# Designing a minibinder for a Flavobacterium endonuclease

The target is an endonuclease from Flavobacterium.

Target sequence: MNHFVYILYSPTKDTYYIGETSDLENRLHWHNSGEFKSAYSKITNDWTVFFSFECQDIIQARKIEKHIKSMKSKIYLQNLSKHPEMSKKLIDRHP

Starting binder sequence: MADIENMSSEELFELIFDLMFEITDLEEIAEEADKKKGKKKTAKEVKKAKKELLKILEEHNKAVEKGSKKAKKKVKKKLRKLIKKLAKLKKKLQ

Structure prediction before any mutation:
């Protein structure tokens, strides 16, 4: 089963969202729709994919998501996108 | 780790990134230990070290962008101090 860690960016709010999913395209639609009354769907509807990468399974994706969220840093996210080999390091570190 | 002085900008980035893994692991260990003791604030010390490391990453990005050898030297100095602090925190948790 394919699984993804993704980072969304909203230009309107200048903010990032980190998550995991098995279906990135459908998940982006949910974030931008008004149909799911989550805090993030009420904040904005202009989410774009900033960076994403495929994981081996949901367990690995959730471990990596937790790590990225714990940084709470735009600089970290920007460096992760600029250095694609770092997603390989994330995968190798969370087997 | 002993050879920070001779590291390239890419090697320093990789070191900073590896330290983020160590700090994240250490934070989890410290939170568990603090929960068991109820009085130790080791997790707060680790969180402060994490904030310092993220600031060092920001400073490193600026040093690379500007090509500043002086700023790169400051990043190396701060990394040495942070590594010593992490070593002390690891000992405290063992």
């Amino acid at each position: 089963m394919n699984h993804f860690v993704y980072i969304l960016y909203s230009p309107t709010k200048d903010t990032y969202y980190i998550g995991e999913t098995s279906d990135l395209e459908n998940r982006l639609h949910w974030h931008n729709s008004g149909e799911f009354k989550s805090a993030y769907s009420k904040i904005t509807n202009d989410w774009t994919v900033f960076f994403s990468f495929e994981c081996q399974d949901i367990i690995q994706a959730r471990k990596i998501e937790k790590h990225i969220k714990s940084m709470k840093s735009k600089i970290y996210l920007q460096n992760l996108s600029k250095h694609p080999e770092m997603s390989k390091k994330l995968i190798d570190r969370h087997p | 780790m002993a050879d920070i002085e001779n590291m390239s900008s890419e090697e320093l980035f990789e070191l900073i990134f590896d330290l983020m893994f160590e700090i994240t692991d250490l934070e989890e260990i410290a939170e568990e230990a603090d929960k068991k003791k109820g009085k130790k604030k080791t997790a707060k010390e680790v969180k402060k070290a994490k904030k310092e490391l993220l600031k060092i990453l920001e400073e490193h990005n600026k040093a690379v962008e500007k090509g500043s050898k002086k700023a790169k030297k400051k990043v190396k100095k701060k990394l040495r101090k942070l590594i010593k602090k992490l070593a002390k925190l690891k000992k405290k948790l063992q």

All structures here are computed, and every change in binding is a prediction rather than a measurement.

## Helix 1 and the target surface from H67 to H94

Q: The binder's D18 forms a salt bridge with the target's K89. Is the D18E design predicted to be a poorer binder than the reference, meaning the best design so far?

A: No, it is a predicted equal, so the starting design remains the reference. The longer glutamate pairs with both K89 and the target's R93, with no evident benefit.

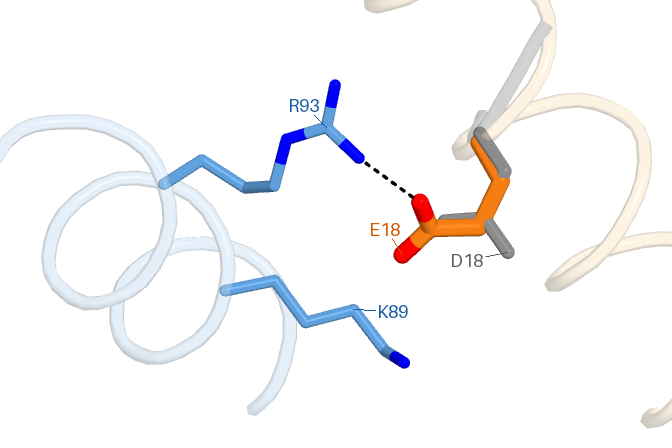
D18E near the target's K89 and R93, with the old side chain gray, the new one orange and target residues blue. The close-ups each come from a single predicted structure, whose polar contacts are dashed; the text follows the consensus of the predictions, so the two can differ.

Q: The binder's E14 only grazes the target's M86 and K89. If E14R were built, would it be expected to bind better than the reference?

A: Probably not; they come out about even, and E14 stays. Arginine just brushes K89, and such slight contact may explain why reversing the charge matters little.

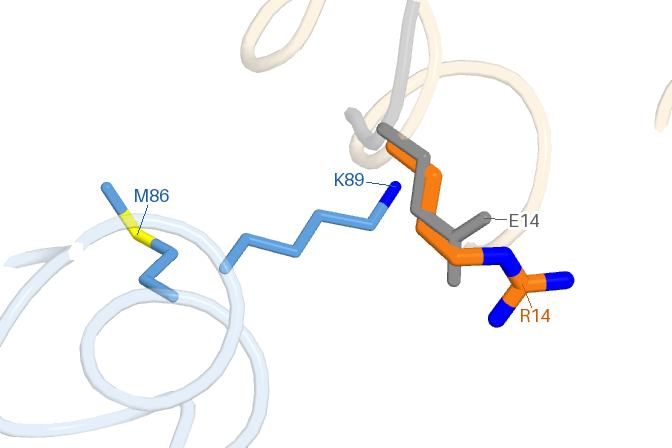
E14R with the target's M86 and K89.

Q: The binder's F13 rests against the target's H83. Is F13I likely to hurt the interaction?

A: No, it is predicted to help, and this design becomes the reference. Isoleucine still meets H83, while the binder's F17 gains contact with the target's L80. The smaller side chain may let its neighbor settle closer.

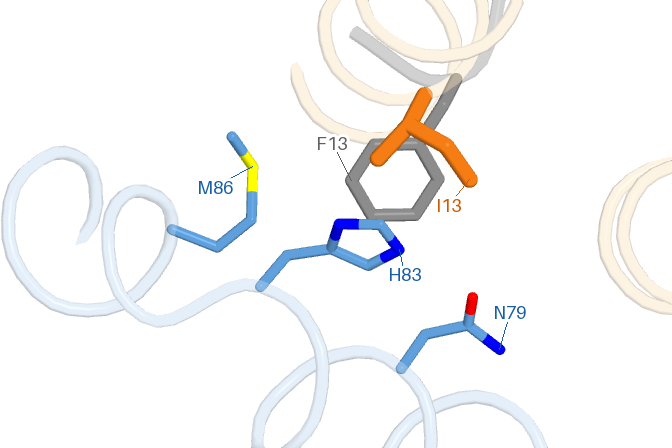
F13I with the target's N79, H83 and M86.

Q: The binder's F17 lies against the target's Y76, N79, L80 and M86. Does F17A make a poorer binder in the model?

A: Yes, a poorer one, so F17 stays. Alanine only skims M86 and K89. The binder's I13, E14 and D18 gain contacts, but these apparently cannot replace the ring in this design.

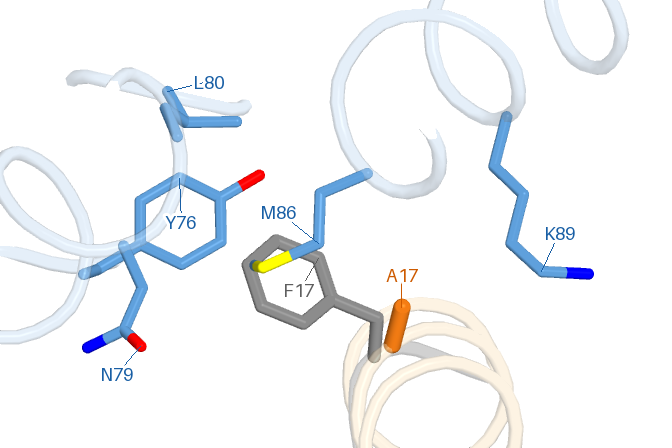
F17A with the target's Y76, N79, L80, M86 and K89.

Q: The binder's F21 touches the target's H67, K89, L90 and R93. Would F21L be predicted to beat the reference?

A: Most likely, yes, and it is carried forward. Leucine keeps only H67 and R93. The binder's T24 gains a hydrogen bond to H67, while its N61 loses one to the target's N79. A compact hydrophobic side chain may fit here more comfortably than a ring.

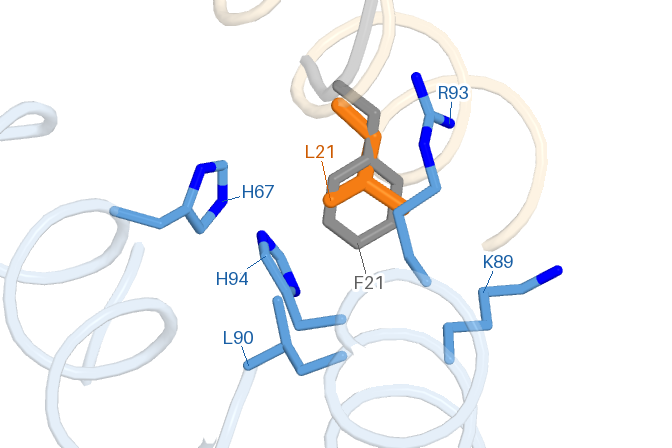
F21L with the target's H67, K89, L90, R93 and H94.

## Helix 2 beside the target's M71 and S73

Q: The binder's L54 sits against the target's M71 and S73. Should we expect L54W to hurt the interaction?

A: Yes, the predicted harm is large, and L54 stays. The model finds no reliable placement for the binder, so there are no new contacts to read. Tryptophan is plausibly too bulky for this spot.

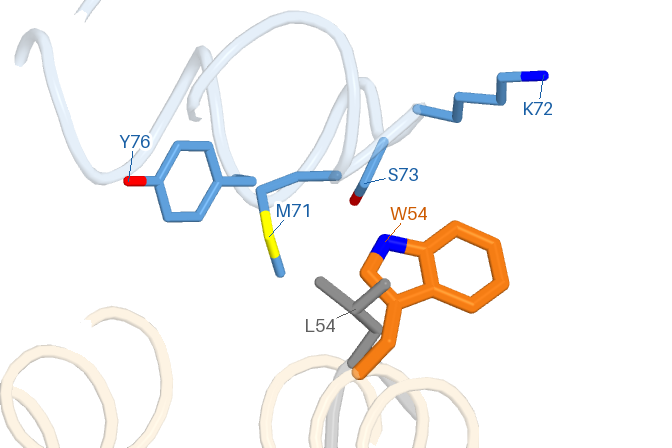
L54W with the target's M71, K72, S73 and Y76.

## The hydrophobic face and its borders

Q: The binder's F17 now touches the target's Y76, L80 and M86, its L21 touches H67 and R93, and its E58 touches I75. Do F17A, L21I and E58K together give a poorer predicted binder?

A: No, a roughly equivalent one, and the reference stands. A17 keeps only M86, I21 meets K89, L90 and R93, and K58 stays against I75. The binder's E14 and D18 add contacts, including a D18 salt bridge to R93. Gains may offset the lost ring, but the mutations' separate effects are unclear.

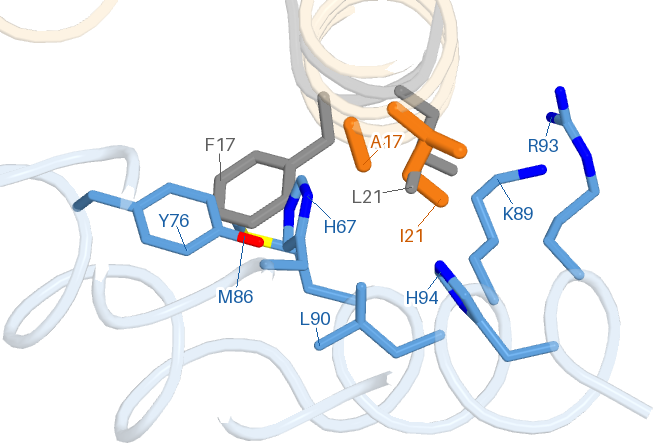
L21I and F17A with the target's H67, Y76, M86, K89, L90, R93 and H94.

Q: The binder's F17 lies on the target's Y76, L80 and M86. If F17W were made, would it be expected to outdo the reference?

A: No, it is predicted to fall far short and is dropped. Tryptophan leaves Y76 and L80, touching the target's H83, E85 and M86 instead. The larger ring probably cannot fit where phenylalanine sits.

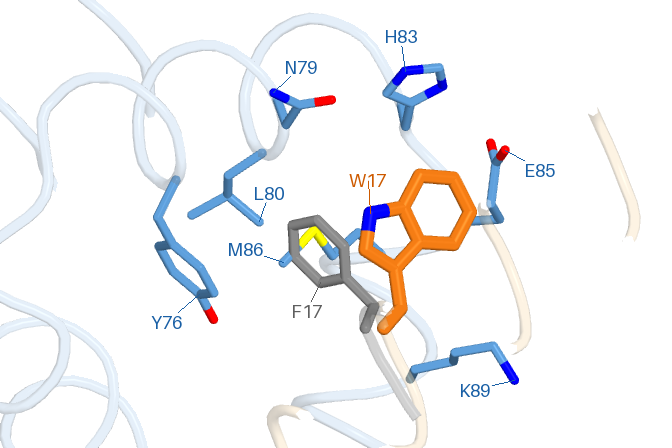
F17W with the target's Y76, N79, L80, H83, E85, M86 and K89.

Q: The binder's L21 contacts the target's H67 and R93. Is L21I alone likely to weaken the interaction?

A: No, predicted binding stays about the same, and L21 remains. Isoleucine touches the target's K89, L90, R93 and H94. The binder's D18 adds contacts with K89 and R93, and its N61 regains the hydrogen bond to N79. These additions bring no clear gain, suggesting that either compact side chain serves.

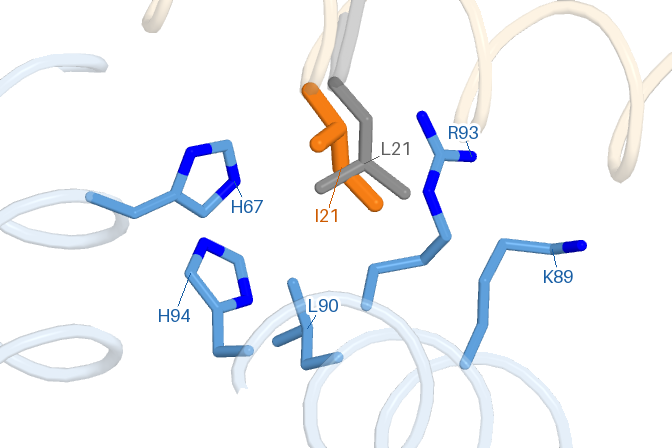
L21I with the target's H67, K89, L90, R93 and H94.

## Polar contacts around the target's H67 and S70

Q: The binder's K50 hydrogen-bonds to the backbone of the target's S70 and lies along M71. Is the K50N design a poorer binder by prediction?

A: Yes, so K50 stays. Asparagine keeps M71 but loses the bond to S70, probably because it is too short. The binder's N61 bonds to the target's N79 again, without making up the difference.

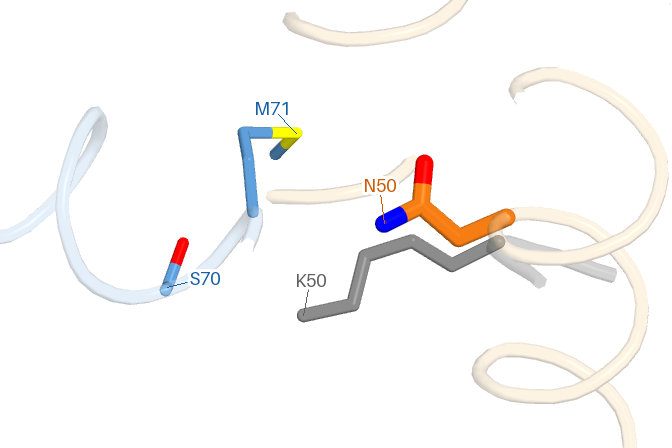
K50N with the target's S70 and M71.

Q: The binder's T24 rests on the target's H67 and hydrogen-bonds to it. Would a T24D design be expected to beat the reference?

A: Probably not; it falls short, and T24 stays. Aspartate keeps both interactions and the binder's L21 gains the target's K89, but the binder's M20 loses contact with M71. A charge may disturb the hydrophobic packing nearby, though the contacts do not establish this.

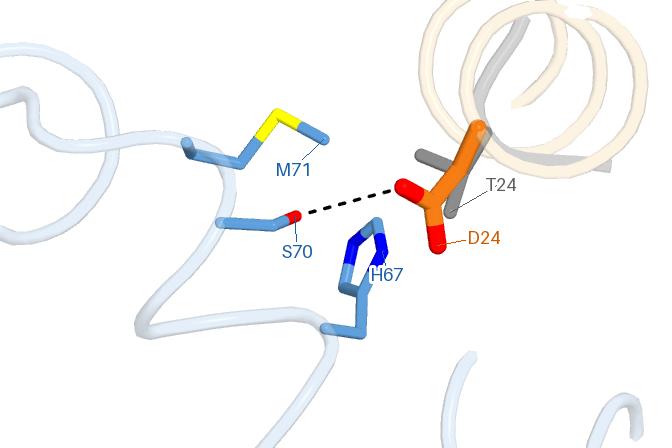
T24D with the target's H67, S70 and M71.

Q: The binder's K50 reaches the target's S70 backbone and M71. Is K50G likely to damage the interaction?

A: Yes, the predicted loss is large, and the design is set aside. Glycine makes no lasting target contact, and the binder's T24 stops resting on H67, although D18 gains packing against K89. Losing both of lysine's contacts probably costs more than losing one, and glycine may also loosen the helix.

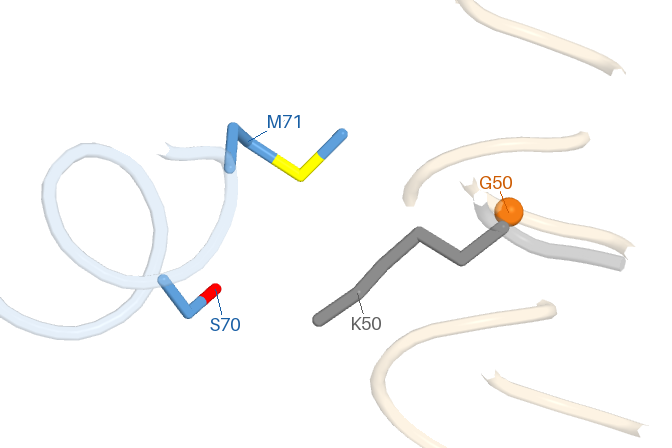
K50G with the target's S70 and M71.

## The rim and center of the interface

Q: The binder's E14 touches the target's M86 and K89 and lies near the like-charged E85. Its L21 touches H67 and R93, and its N61 grazes I75 and N79. Are E14S, L21I and N61S together predicted to make a poorer binder?

A: No, a better one, and all three enter the reference. S14 hydrogen-bonds to K89, S61 does so to N79, and I21 touches H67, K89, L90 and R93. The binder's D18 also packs against K89, and its K50 bonds to S70. Since L21I alone is neutral, the serines may contribute through their bonds or by removing repulsion from E85, but neither is tested alone.

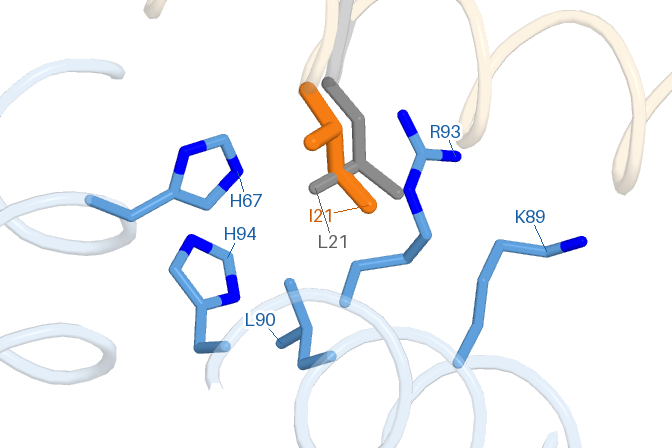
L21I with the target's H67, K89, L90, R93 and H94.

Q: The binder's M20 nestles against the target's M71 and Y76. If M20L were built, would it be expected to bind better than the reference?

A: Most likely, yes, and it becomes the reference. Leucine touches the same two residues, so the contacts do not explain the gain. Being less flexible than methionine, it may give up less freedom on binding.

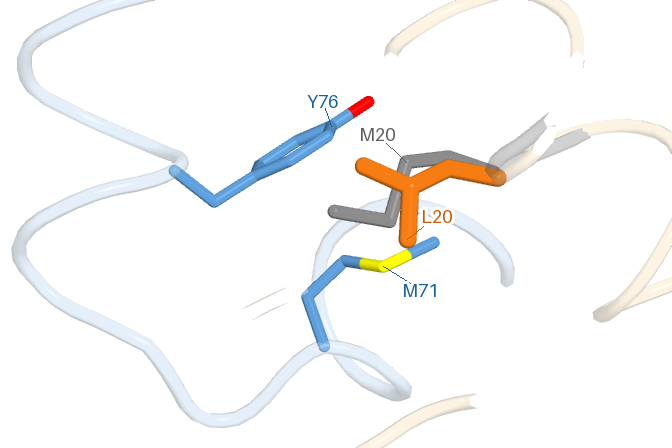
M20L with the target's M71 and Y76.

Q: The binder's L20 touches the target's M71 and Y76, its I21 touches H67, K89, L90 and R93, and its E58 touches I75. Are L20K, I21L and E58Q together likely to hurt the interaction?

A: Yes, predicted binding is far worse, and none is kept. No trustworthy arrangement of the complex emerges. A lysine charge on the hydrophobic M71 and Y76 surface is a plausible cause, but this design cannot single it out.

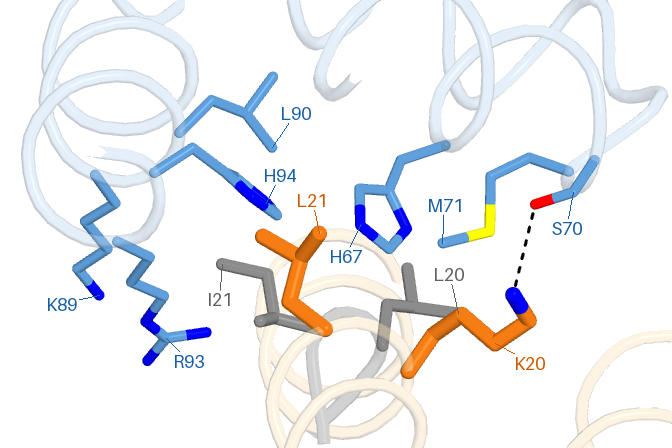
I21L and L20K with the target's H67, S70, M71, K89, L90, R93 and H94.

Q: The binder's F17 now touches the target's Y76, N79, L80, M86 and K89. Is F17A predicted to be a poorer binder than this reference?

A: No, about equivalent, and F17 is retained. Alanine keeps only M86 and K89. The same mutation hurts in an earlier design, so the intervening changes may have made the interface less dependent on the ring.

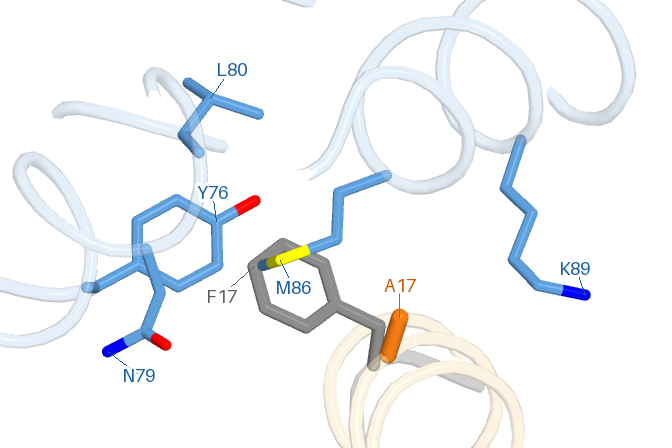
F17A with the target's Y76, N79, L80, M86 and K89.

## Helix 2 at position 62

Q: The binder's K62 has no persistent contact with the target. Would K62E be expected to beat the reference?

A: Probably not; they are about even, and K62 stays. Glutamate makes no lasting contact either, which likely explains why the charge reversal has little effect.

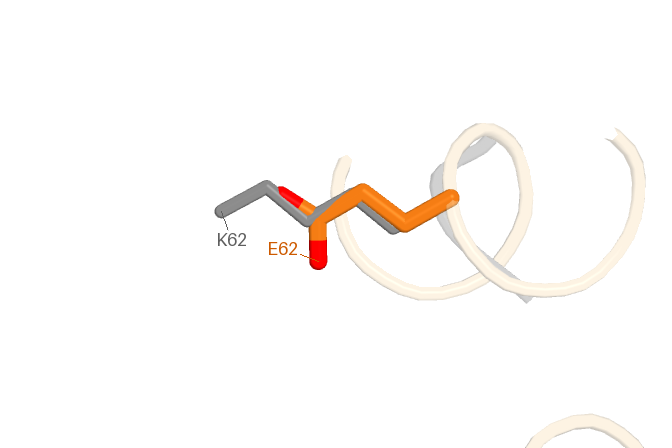
K62E, with no target residue close enough to be drawn.

## What the target wants

The best design overall carries F13I, E14S, M20L, F21I and N61S. It is predicted to bind far better than the starting design, with a confidently modelled interface.

Final binder sequence: MADIENMSSEELISLIFDLLIEITDLEEIAEEADKKKGKKKTAKEVKKAKKELLKILEEHSKAVEKGSKKAKKKVKKKLRKLIKKLAKLKKKLQ

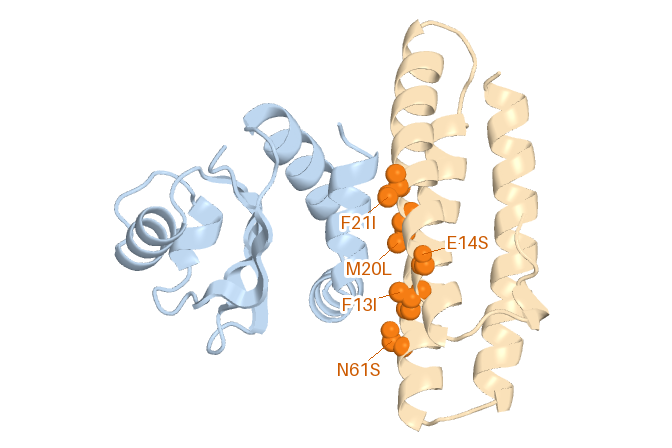
The whole final complex, with the target pale blue, the binder pale orange and side chains that differ from the start shown as orange spheres.

On helix 1, the predictions favor compact hydrophobic side chains: isoleucine at binder position 13 against the target's H83 and M86, leucine at 20 against M71 and Y76, and leucine or isoleucine at 21 near H67 and R93. Phenylalanine at 17 covers the target's Y76, L80 and M86, although alanine is tolerated in the later designs.

On helix 2, they favor lysine at 50, long enough to lie along the target's M71 and bond to S70, and keeping leucine at 54 beside M71 and S73. The binder's L57, never varied, rests on I75, Y76 and N79.

Around the rim, the favored design has threonine at 24 against the target's H67 and an acidic residue at 18 facing K89 and R93. Its serines at 14 and 61 bond to K89 and N79, though they are supported only as part of a combination.

The predictions argue against tryptophan at 17 or 54, a shortened side chain at 50, aspartate at 24 and, less certainly, lysine at 20. Extra contacts alone do not ensure better predicted binding, and reversing the charge at 14 or 62 brings no clear gain.